Substitutions in an antibody Fv against a DUF370 protein

The starting design was an antibody Fv directed at a DUF370 domain-containing protein from Natranaerobius. All structures and binding effects described here were computed, not measured.

Target sequence: MFVHIGDNIVLPIKEIVGIFDISVLEDKATRDFLKISEEEGFVKNNKYDNRERSFVLTGQNIYFSPITSVTLKKRIEKIYNQQDGDLFEQEEEDEIDNT

Starting Fv: VH: QVQLVQSGAEVKKPGSSVKVSCKASGYTFAKYNIHWVRQAPGQGLEWIGYINPLFDTSEYNQKFKDKATITADESTNTAYMELSSLRSEDTAVYYCARLDDAFHYWGQGTLVTVSS VL: DIQMTQSPSTLSASVGDRVTITCSASSSVNYLHWYQQKPGKAPKLLIYTVSNLASGVPARFSGSGSGTEFTLTISSLQPDDFATYYCHQDSGLPWTFGQGTKVEVK

Folding the sequences together gives this model.
């Protein structure tokens, strides 16, 4: 399952660790983390043009998105709900497992 | 309140350089790009470039690539623009501006006069 | 570069007049803004992203347009509105401004 995060970027949903609103830049620890991540080459496809509304953390990289974190989370929920129409009971069991 | 306060007017000789400062207050400095715009006497507005203070990355109008150097110091909430190899045609008011959806906040402007 | 051309360059008007200023782009733009500037002052944002009124700007100002053609309208000119007006695109680098339209007392 994949989600479109804008700027023609599509990510495997299973690789997403977190989705953060750009407002988290108010927190200094978050800014320091992003600076180090950029210096280490983990920040991909960022135009640095102030149109970023969220960033998506994966196991390998950080992707900035023009789409809000709320909208991205809704897109992912919608993808699961469309798939859940056919596989709902199986995915529900996987969530409950919490391993 | 968001404020951008620029350094004072400068009178410079041709061939010298100048560094204009833009001190920001009232918001998280790293969150917004700071742009520089100039206005020569009796002329319109020209976009020079910007700095992203979070990543310390800059972008320039190609016209100004060899003239201007834009930097920022997050520890003092200050953006800088250095103009090198000054000529009389560099005489202008130089503004800093914060980009939101557009330039919602502007500095007061810094007049740089280049004369012999 | 995306060239922004304003029309007219100078406009003579009276208090109460409806004033229309146009801005033409050499190629399509999605982000167009309008600023007012008075002598010795920094520009002031009026309209952002074609039609959104900036905070504290009187409702007599409005913006419209799409693609390559954009309009700033002042429905009833007030004494405070005699100034120079600039359009601005930030859709393509380098970002560019129109040459300005001076609105002056008739």
């Amino acid at each position: 399952m994949f989600v479109h995060i804008g700027d023609n970027i599509v990510l495997p949903i299973k690789e997403i660790v977190g989705i953060f609103d750009i407002s988290v830049l108010e927190d200094k620890a978050t800014r320091d983390f992003l600076k180090i991540s950029e210096e280490e080459g983990f920040v991909k496809n960022n135009k640095y043009d102030n149109r970023e509304r969220s960033f998506v953390l994966t196991g390998q990289n950080i992707y900035f998105s023009p789409i809000t974190s709320v909208t991205l989370k809704k897109r992912i929920e919608k993808i699961y709900n469309q798939q859940d129409g056919d596989l709902f009971e199986q995915e529900e069991e996987d969530e409950i497992d919490n391993t | 309140q968001v404020q951008l306060v620029q350094s004072g007017a400068e009178v410079k000789k041709p061939g010298s350089s100048v560094k204009v400062s833009c001190k920001a207050s009232g918001y998280t400095f790293a969150k917004y790009n700071i742009h520089w715009v100039r206005q020569a006497p009796g002329q319109g507005l020209e976009w020079i470039g910007y700095i992203n203070p979070l990543f310390d990355t800059s972008e320039y109008n190609q016209k100004f690539k060899d003239k201007a150097t834009i930097t920022a110091d997050e520890s003092t909430n200050t953006a800088y623009m250095e103009l090198s190899s000054l000529r009389s045609e560099d005489t202008a008011v130089y503004y800093c501006a914060r980009l939101d959806d557009a330039f919602h906040y502007w500095g007061q402007g810094t007049l740089v006069t280049v004369s012999s | 570069d995306i060239q922004m051309t304003q029309s007219p360059s100078t406009l003579s008007a009276s208090v109460g007049d409806r004033v229309t200023i146009t801005c033409s782009a050499s190629s399509s733009v999605n982000y167009l803004h309008w600023y007012q500037q008075k002598p010795g002052k920094a520009p002031k944002l009026l309209i952002y992203t074609v039609s959104n009124l900036a905070s504290g700007v009187p409702a007599r100002f409005s913006g419209s347009g799409s693609g390559t053609e954009f309009t700033l309208t002042i429905s009833s000119l007030q004494p405070d509105d005699f100034a120079t007006y600039y359009c601005h695109q930030d859709s393509g680098l380098p970002w560019t401004f129109g040459q300005g339209t001076k609105v002056e007392v008739k």

Numbering runs sequentially along each chain, not by an antibody scheme. Heavy-chain CDR-H2 lay against a helical face of the target, with Leu54 and Phe55 making nonpolar contacts. Heavy-chain Asn33, CDR-H3 and the light chain met the target loop around Tyr48, Asn50 and Arg51. Each mutant was made from and compared with the reference, the best design up to that point.

Mutant 1. Heavy-chain Tyr32→Ser replaced a CDR-H1 ring that only grazed target Asn50. Predicted affinity was essentially unchanged, and the reference stayed. Serine grazed the same residue, suggesting that the ring contributed little.

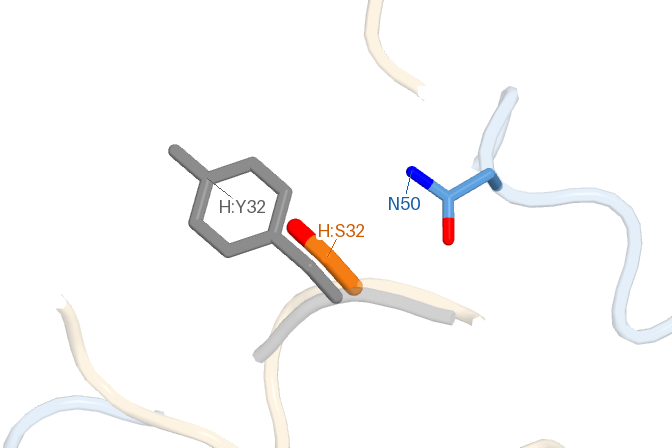
Heavy-chain Tyr32→Ser beside target Asn50, with the old side chain gray, the new one orange and target residues blue. Throughout, dashed lines are the polar contacts of just the one model drawn; some don't hold up in repeat predictions, and the text doesn't count them.

Mutant 2. Heavy-chain Phe55→Met altered the residue lying against target Leu34, Glu38, Tyr48 and Phe64. Predicted affinity fell sharply. The complex could not be modelled with confidence, but a flexible methionine is plausibly a poor substitute for a flat ring in this partly aromatic site.

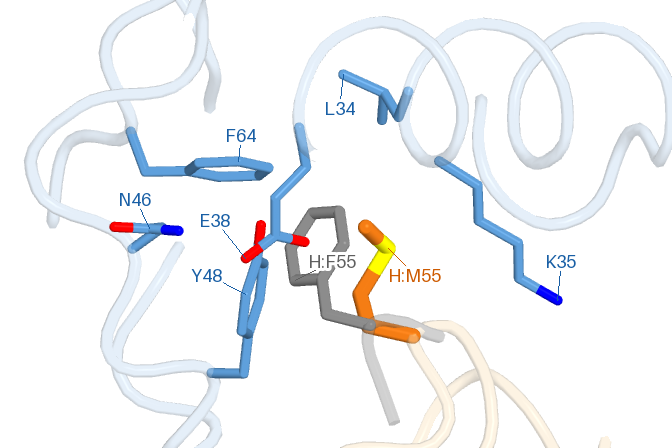
Heavy-chain Phe55→Met among target Leu34, Glu38, Tyr48 and Phe64.

Mutant 3. Heavy-chain Lys31→Ile removed a salt bridge to target Glu26. Predicted affinity rose, and this mutant became the reference. Isoleucine rested against target Leu25, and heavy-chain Asn33 gained a hydrogen bond to target Asn50. Heavy-chain Glu74 lost its salt bridge to target Arg31, and heavy-chain Leu99 its backbone bond to Asn50. Covering a leucine may have been worth more than ion pairs that compete with water.

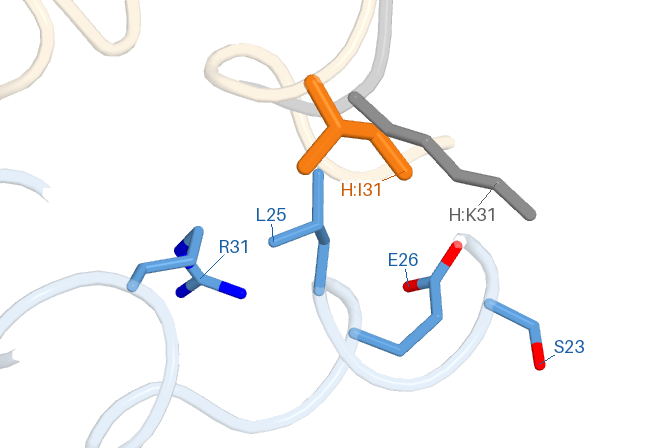
Heavy-chain Lys31→Ile near target Leu25, Glu26 and Arg31.

Mutant 4. Heavy-chain Asn33→Leu + Phe55→Ile changed both the amide bonded to target Asn50 and the Tyr48 backbone, and the ring beside target Leu34 and Phe64. A large fall in predicted affinity followed, with no reliable placement of the Fv. Leucine offers no side-chain hydrogen bonds and isoleucine no aromatic face, but their effects could not be separated.

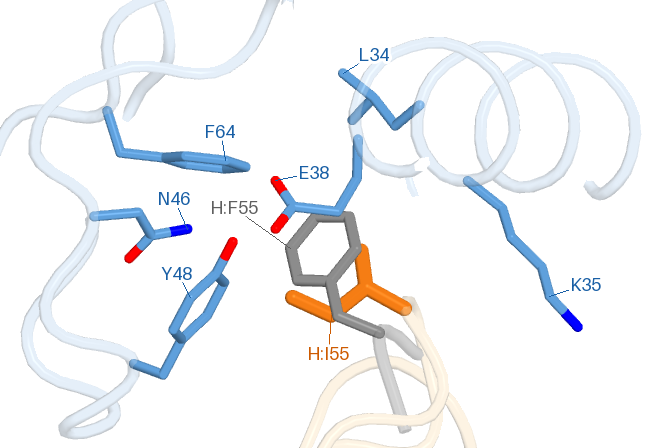
Heavy-chain Phe55→Ile near target Leu34, Tyr48 and Phe64.

Mutant 5. Heavy-chain Asn33→Glu changed on its own the residue hydrogen-bonded to target Tyr48 and Asn50. Predicted affinity fell steeply. Glutamate still touched Asn50 but made none of those bonds, although the contacts that heavy-chain Glu74 and Leu99 had lost in mutant 3 returned. The longer side chain, lacking a donor, probably could not match the loop.

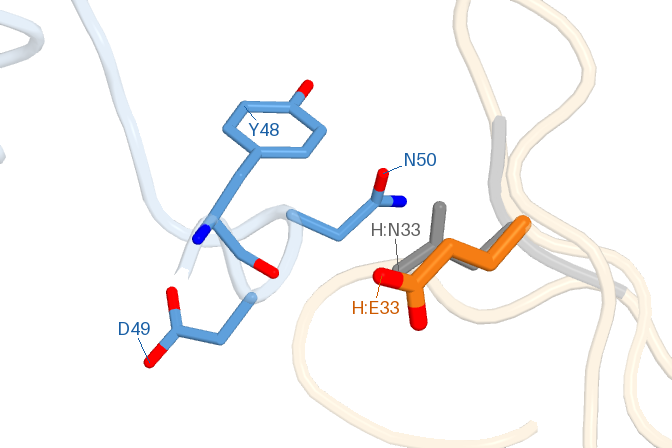
Heavy-chain Asn33→Glu beside target Tyr48, Asp49 and Asn50.

Mutant 6. Heavy-chain Phe55→Ser put a small polar group where the ring had met target Leu34, Glu38, Tyr48 and Phe64. The fall in predicted affinity was large, and the binding arrangement was uncertain. As with methionine, loss of the ring's broad packing surface was the likely cause.

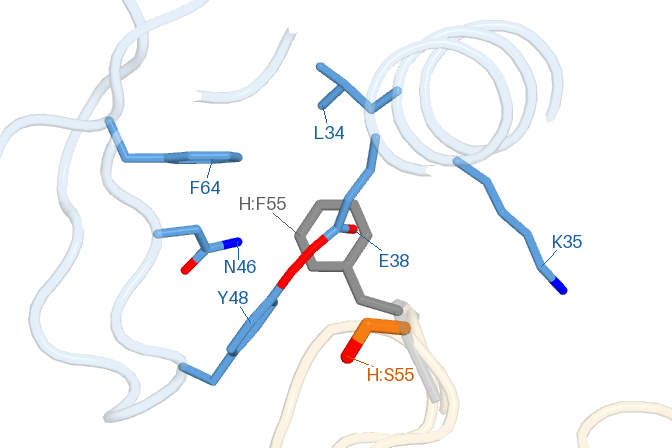
Heavy-chain Phe55→Ser among target Leu34, Glu38, Tyr48 and Phe64.

Mutant 7. Heavy-chain Thr28→His replaced a CDR-H1 residue that hydrogen-bonded to target Glu26 and leaned on target Arg31. Predicted affinity fell by a wide margin. Histidine touched Glu26 without bonding to it and lost the Arg31 contact, suggesting that the compact hydroxyl side chain fitted where an imidazole did not.

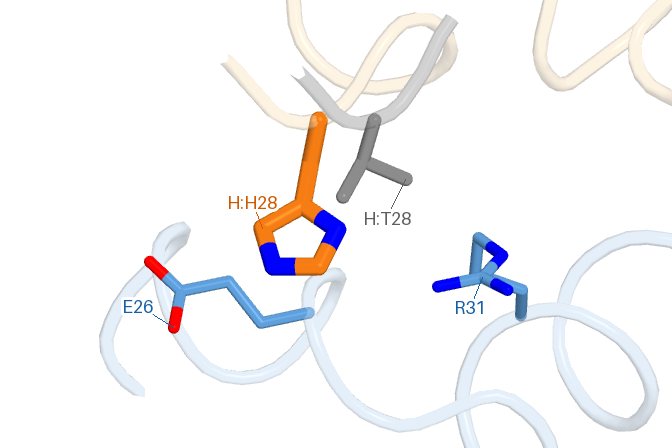
Heavy-chain Thr28→His near target Glu26 and Arg31.

Mutant 8. Light-chain Ser91→Thr added a methyl group at a CDR-L3 position with no persistent target contact. Predicted affinity held level, leaving the reference in place. Threonine did not engage the target either.

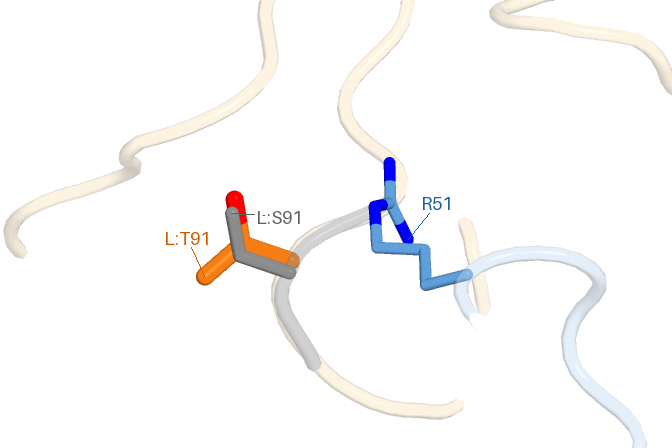
Light-chain Ser91→Thr near target Arg51.

Mutant 9. Light-chain Asp90→Ser changed a residue holding target Arg51 through a salt bridge and a backbone hydrogen bond. Predicted affinity hardly moved, and the substitution was not kept. Serine hydrogen-bonded to Arg51. On the heavy chain, Asn33 lost its contacts with target Asn50, while Leu99 gained contacts with target Asp49 and Asn50, and Phe55 with target Lys35. These shifts may have offset one another, and the charge appeared dispensable.

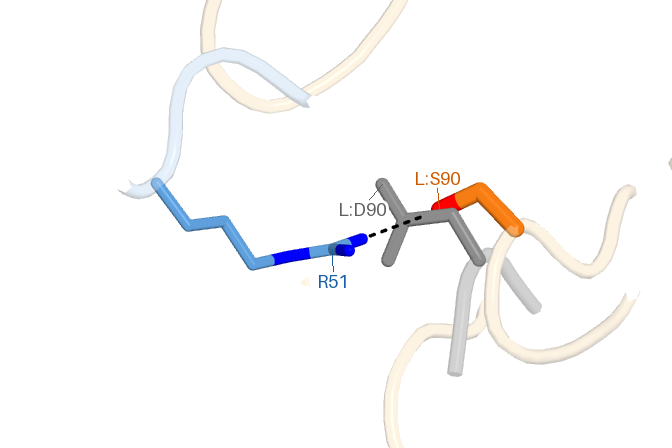
Light-chain Asp90→Ser beside target Arg51.

Mutant 10. Heavy-chain Leu99→Phe + Asp101→Gly altered CDR-H3, where leucine had touched target Asn50 and aspartate had paired with target Arg53. With predicted affinity rising, this became the reference. Phenylalanine lay against target Asp49 and Arg51, and the glycine backbone hydrogen-bonded to Arg51. Heavy-chain Ile31 and Phe55 also reached target Glu26 and Lys35, respectively, while heavy-chain Tyr50 lost its hydrogen bond to target Tyr48 and Thr57 lost touch with it. A broader side chain and a more flexible backbone may have improved the fit, but neither was tested alone.

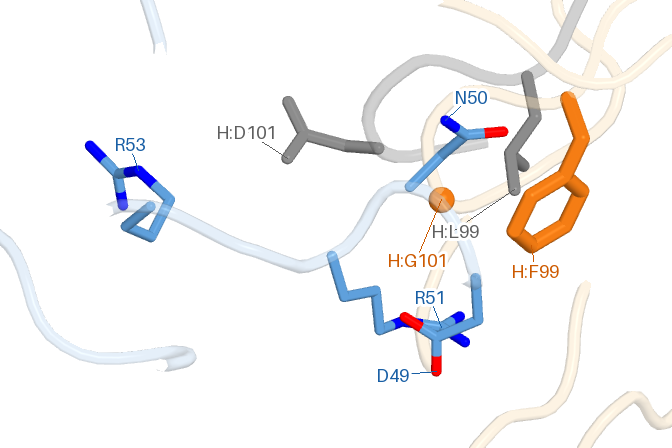
Heavy-chain Leu99→Phe + Asp101→Gly near target Asp49, Asn50, Arg51 and Arg53.

Mutant 11. Heavy-chain Leu54→Glu placed an acid where leucine had rested on target Arg31 and Lys35. Predicted affinity fell heavily, and no trustworthy complex emerged. Despite their positive charges, those residues probably presented their hydrocarbon stems here, a surface better matched by leucine.

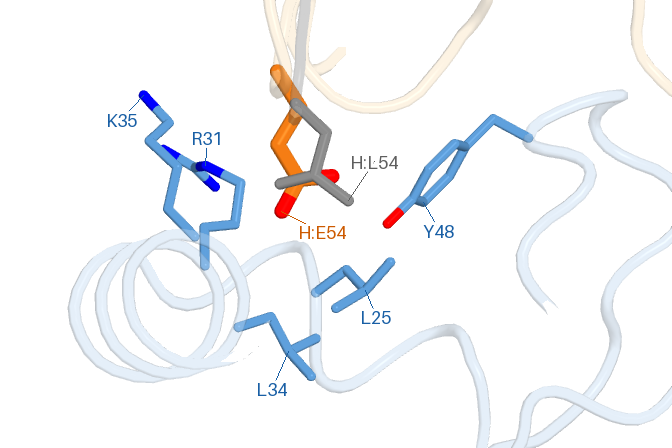
Heavy-chain Leu54→Glu near target Leu25, Arg31, Leu34 and Lys35.

Mutant 12. Light-chain Tyr31→Phe removed the hydroxyl from a CDR-L1 ring lying against target Arg51. There was no appreciable change in predicted affinity, so tyrosine stayed. Phenylalanine kept the contact, implying that the hydroxyl added little.

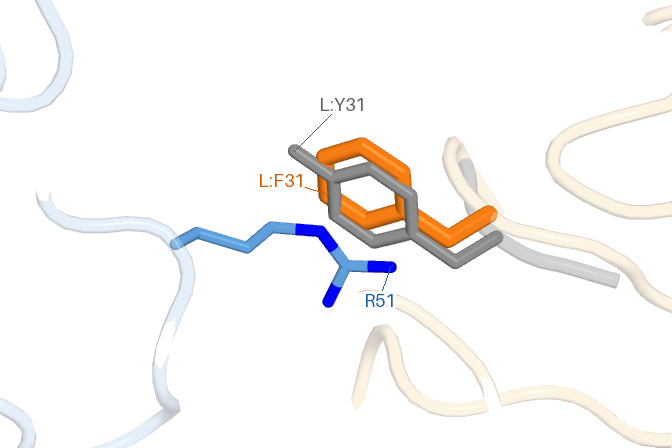
Light-chain Tyr31→Phe beside target Arg51.

Mutant 13. Heavy-chain Leu54→Phe + light-chain Tyr31→His changed the leucine against target Arg31 and Lys35 and the ring against target Arg51. Predicted affinity fell. Phe54 reached target Leu25, Arg31, Leu34 and Tyr48, and His31 both touched and hydrogen-bonded to Arg51. However, heavy-chain Phe55 lost Leu34, Glu74 lost its salt bridge to Lys35, and Gly101 lost its bond to Arg51. The added ring may have crowded Phe55, though neither substitution was isolated.

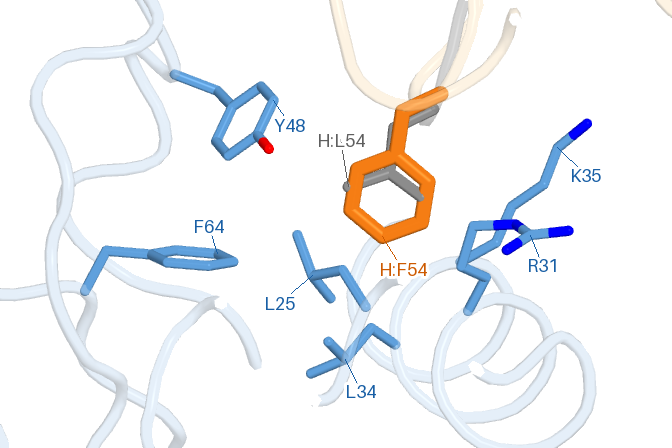
Heavy-chain Leu54→Phe near target Leu25, Arg31, Leu34 and Tyr48.

Mutant 14. Heavy-chain Asn33→Gln lengthened the amide bonded to target Asn50 and the Tyr48 backbone. The result was a fall in predicted affinity. Glutamine kept the Tyr48 bond but touched target Asp49 instead of Asn50, and heavy-chain Leu54 and Glu74 lost target Lys35. Together with the glutamate result, this suggested that length mattered as well as chemistry.

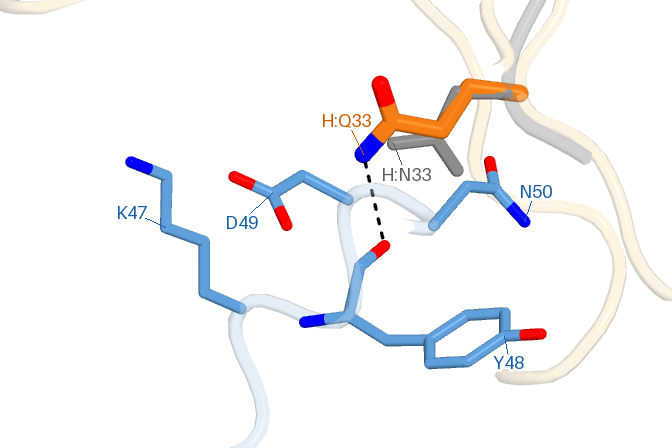
Heavy-chain Asn33→Gln beside target Tyr48, Asp49 and Asn50.

Mutant 15. Heavy-chain Tyr32→Leu + Asn33→Gln changed the ring skimming target Asn50 and the amide bonded to Asn50 and Tyr48. Predicted affinity fell far below that of the reference. Both new residues touched Asn50, but glutamine bonded only to Tyr48. Heavy-chain Ile31 lost its Glu26 contact and its backbone bond to Asn50, while heavy-chain Phe99 gained such a bond. Because the fall exceeded that for glutamine alone, leucine seemed to add a cost in this background, perhaps by shifting CDR-H1.

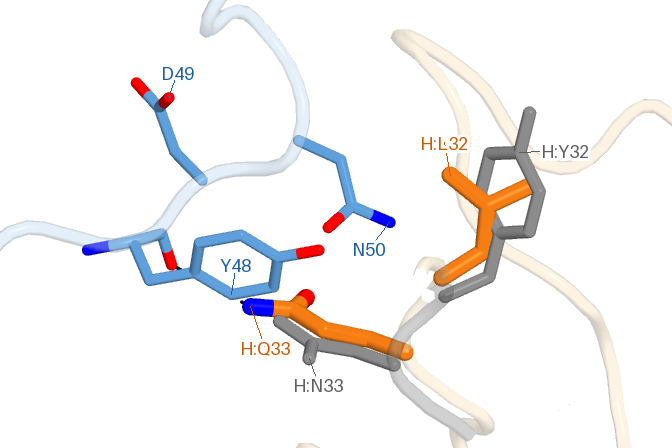
Heavy-chain Tyr32→Leu + Asn33→Gln near target Tyr48, Asp49 and Asn50.

Mutant 16. Heavy-chain Thr57→Lys changed a CDR-H2 residue that by then had no lasting target contact. Predicted affinity rose, making this the reference. Lysine formed a salt bridge with target Glu38 and lay along target Tyr48. On the heavy chain, Tyr50 regained its hold on Tyr48 and Leu54 reached target Leu25, although Phe99 lost target Asp49 and Gly101 its bond to target Arg51. Lysine probably supplied both a stem to cover the ring and the reach to meet the acid.

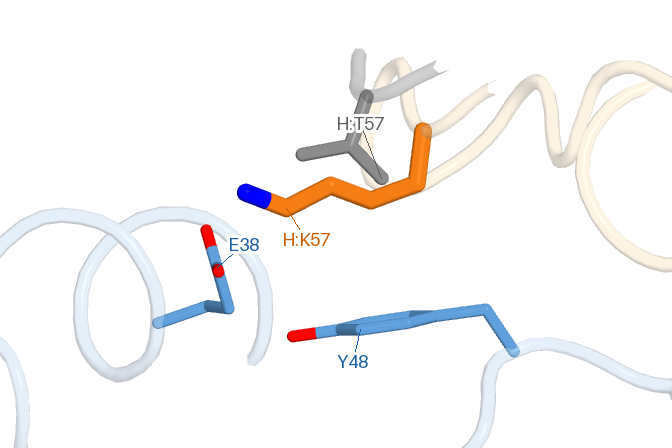
Heavy-chain Thr57→Lys beside target Glu38 and Tyr48.

Mutant 17. Light-chain Asn52→Met altered a CDR-L2 position without stable target contact. Predicted affinity stayed about the same, and the reference was retained. Methionine also stayed clear of the target. Nearby contacts merely traded places: light-chain Asp90 gained a backbone bond to target Arg51, while heavy-chain Phe99 lost touch with it.

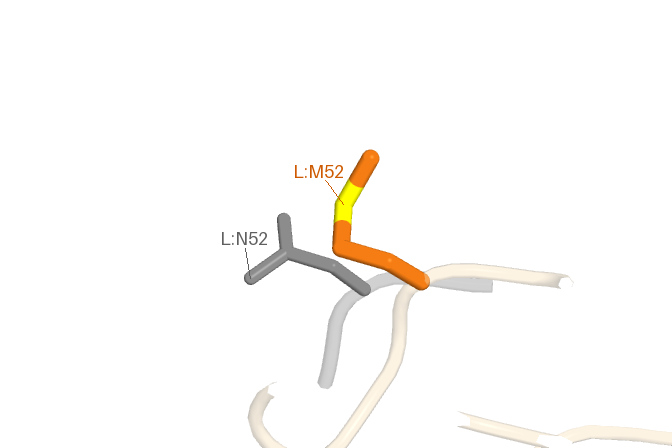
Light-chain Asn52→Met, with no target residue close enough to be drawn.

The best design was mutant 16, carrying heavy-chain Lys31→Ile + Thr57→Lys + Leu99→Phe + Asp101→Gly. Its predicted affinity was far above that of the start, and its interface was modelled with confidence.

Final Fv: VH: QVQLVQSGAEVKKPGSSVKVSCKASGYTFAIYNIHWVRQAPGQGLEWIGYINPLFDKSEYNQKFKDKATITADESTNTAYMELSSLRSEDTAVYYCARFDGAFHYWGQGTLVTVSS VL: DIQMTQSPSTLSASVGDRVTITCSASSSVNYLHWYQQKPGKAPKLLIYTVSNLASGVPARFSGSGSGTEFTLTISSLQPDDFATYYCHQDSGLPWTFGQGTKVEVK

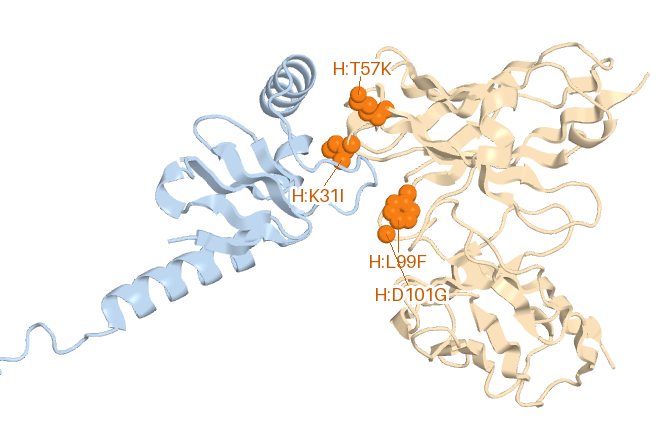
The final complex, with the target pale blue, the Fv pale orange and side chains that differ from the start as orange spheres.

Against this target, the predictions favored an interface carried by the heavy chain. On the helical face, they favored an aromatic ring at 55 against target Leu34, Tyr48 and Phe64, aliphatic residues at 31 and 54 by target Leu25, a small hydrogen-bonding residue at 28 for target Glu26, and a long cation at 57 for target Glu38. On the target loop, they favored asparagine at heavy-chain 33 for Asn50 and the Tyr48 backbone, and the Phe99 and Gly101 pair near Arg51. The light-chain substitutions tried alone made little difference. The predictions argued against removing the ring at heavy-chain 55, lengthening 33, putting histidine at 28, or placing an acid at 54 simply because basic target residues lay nearby.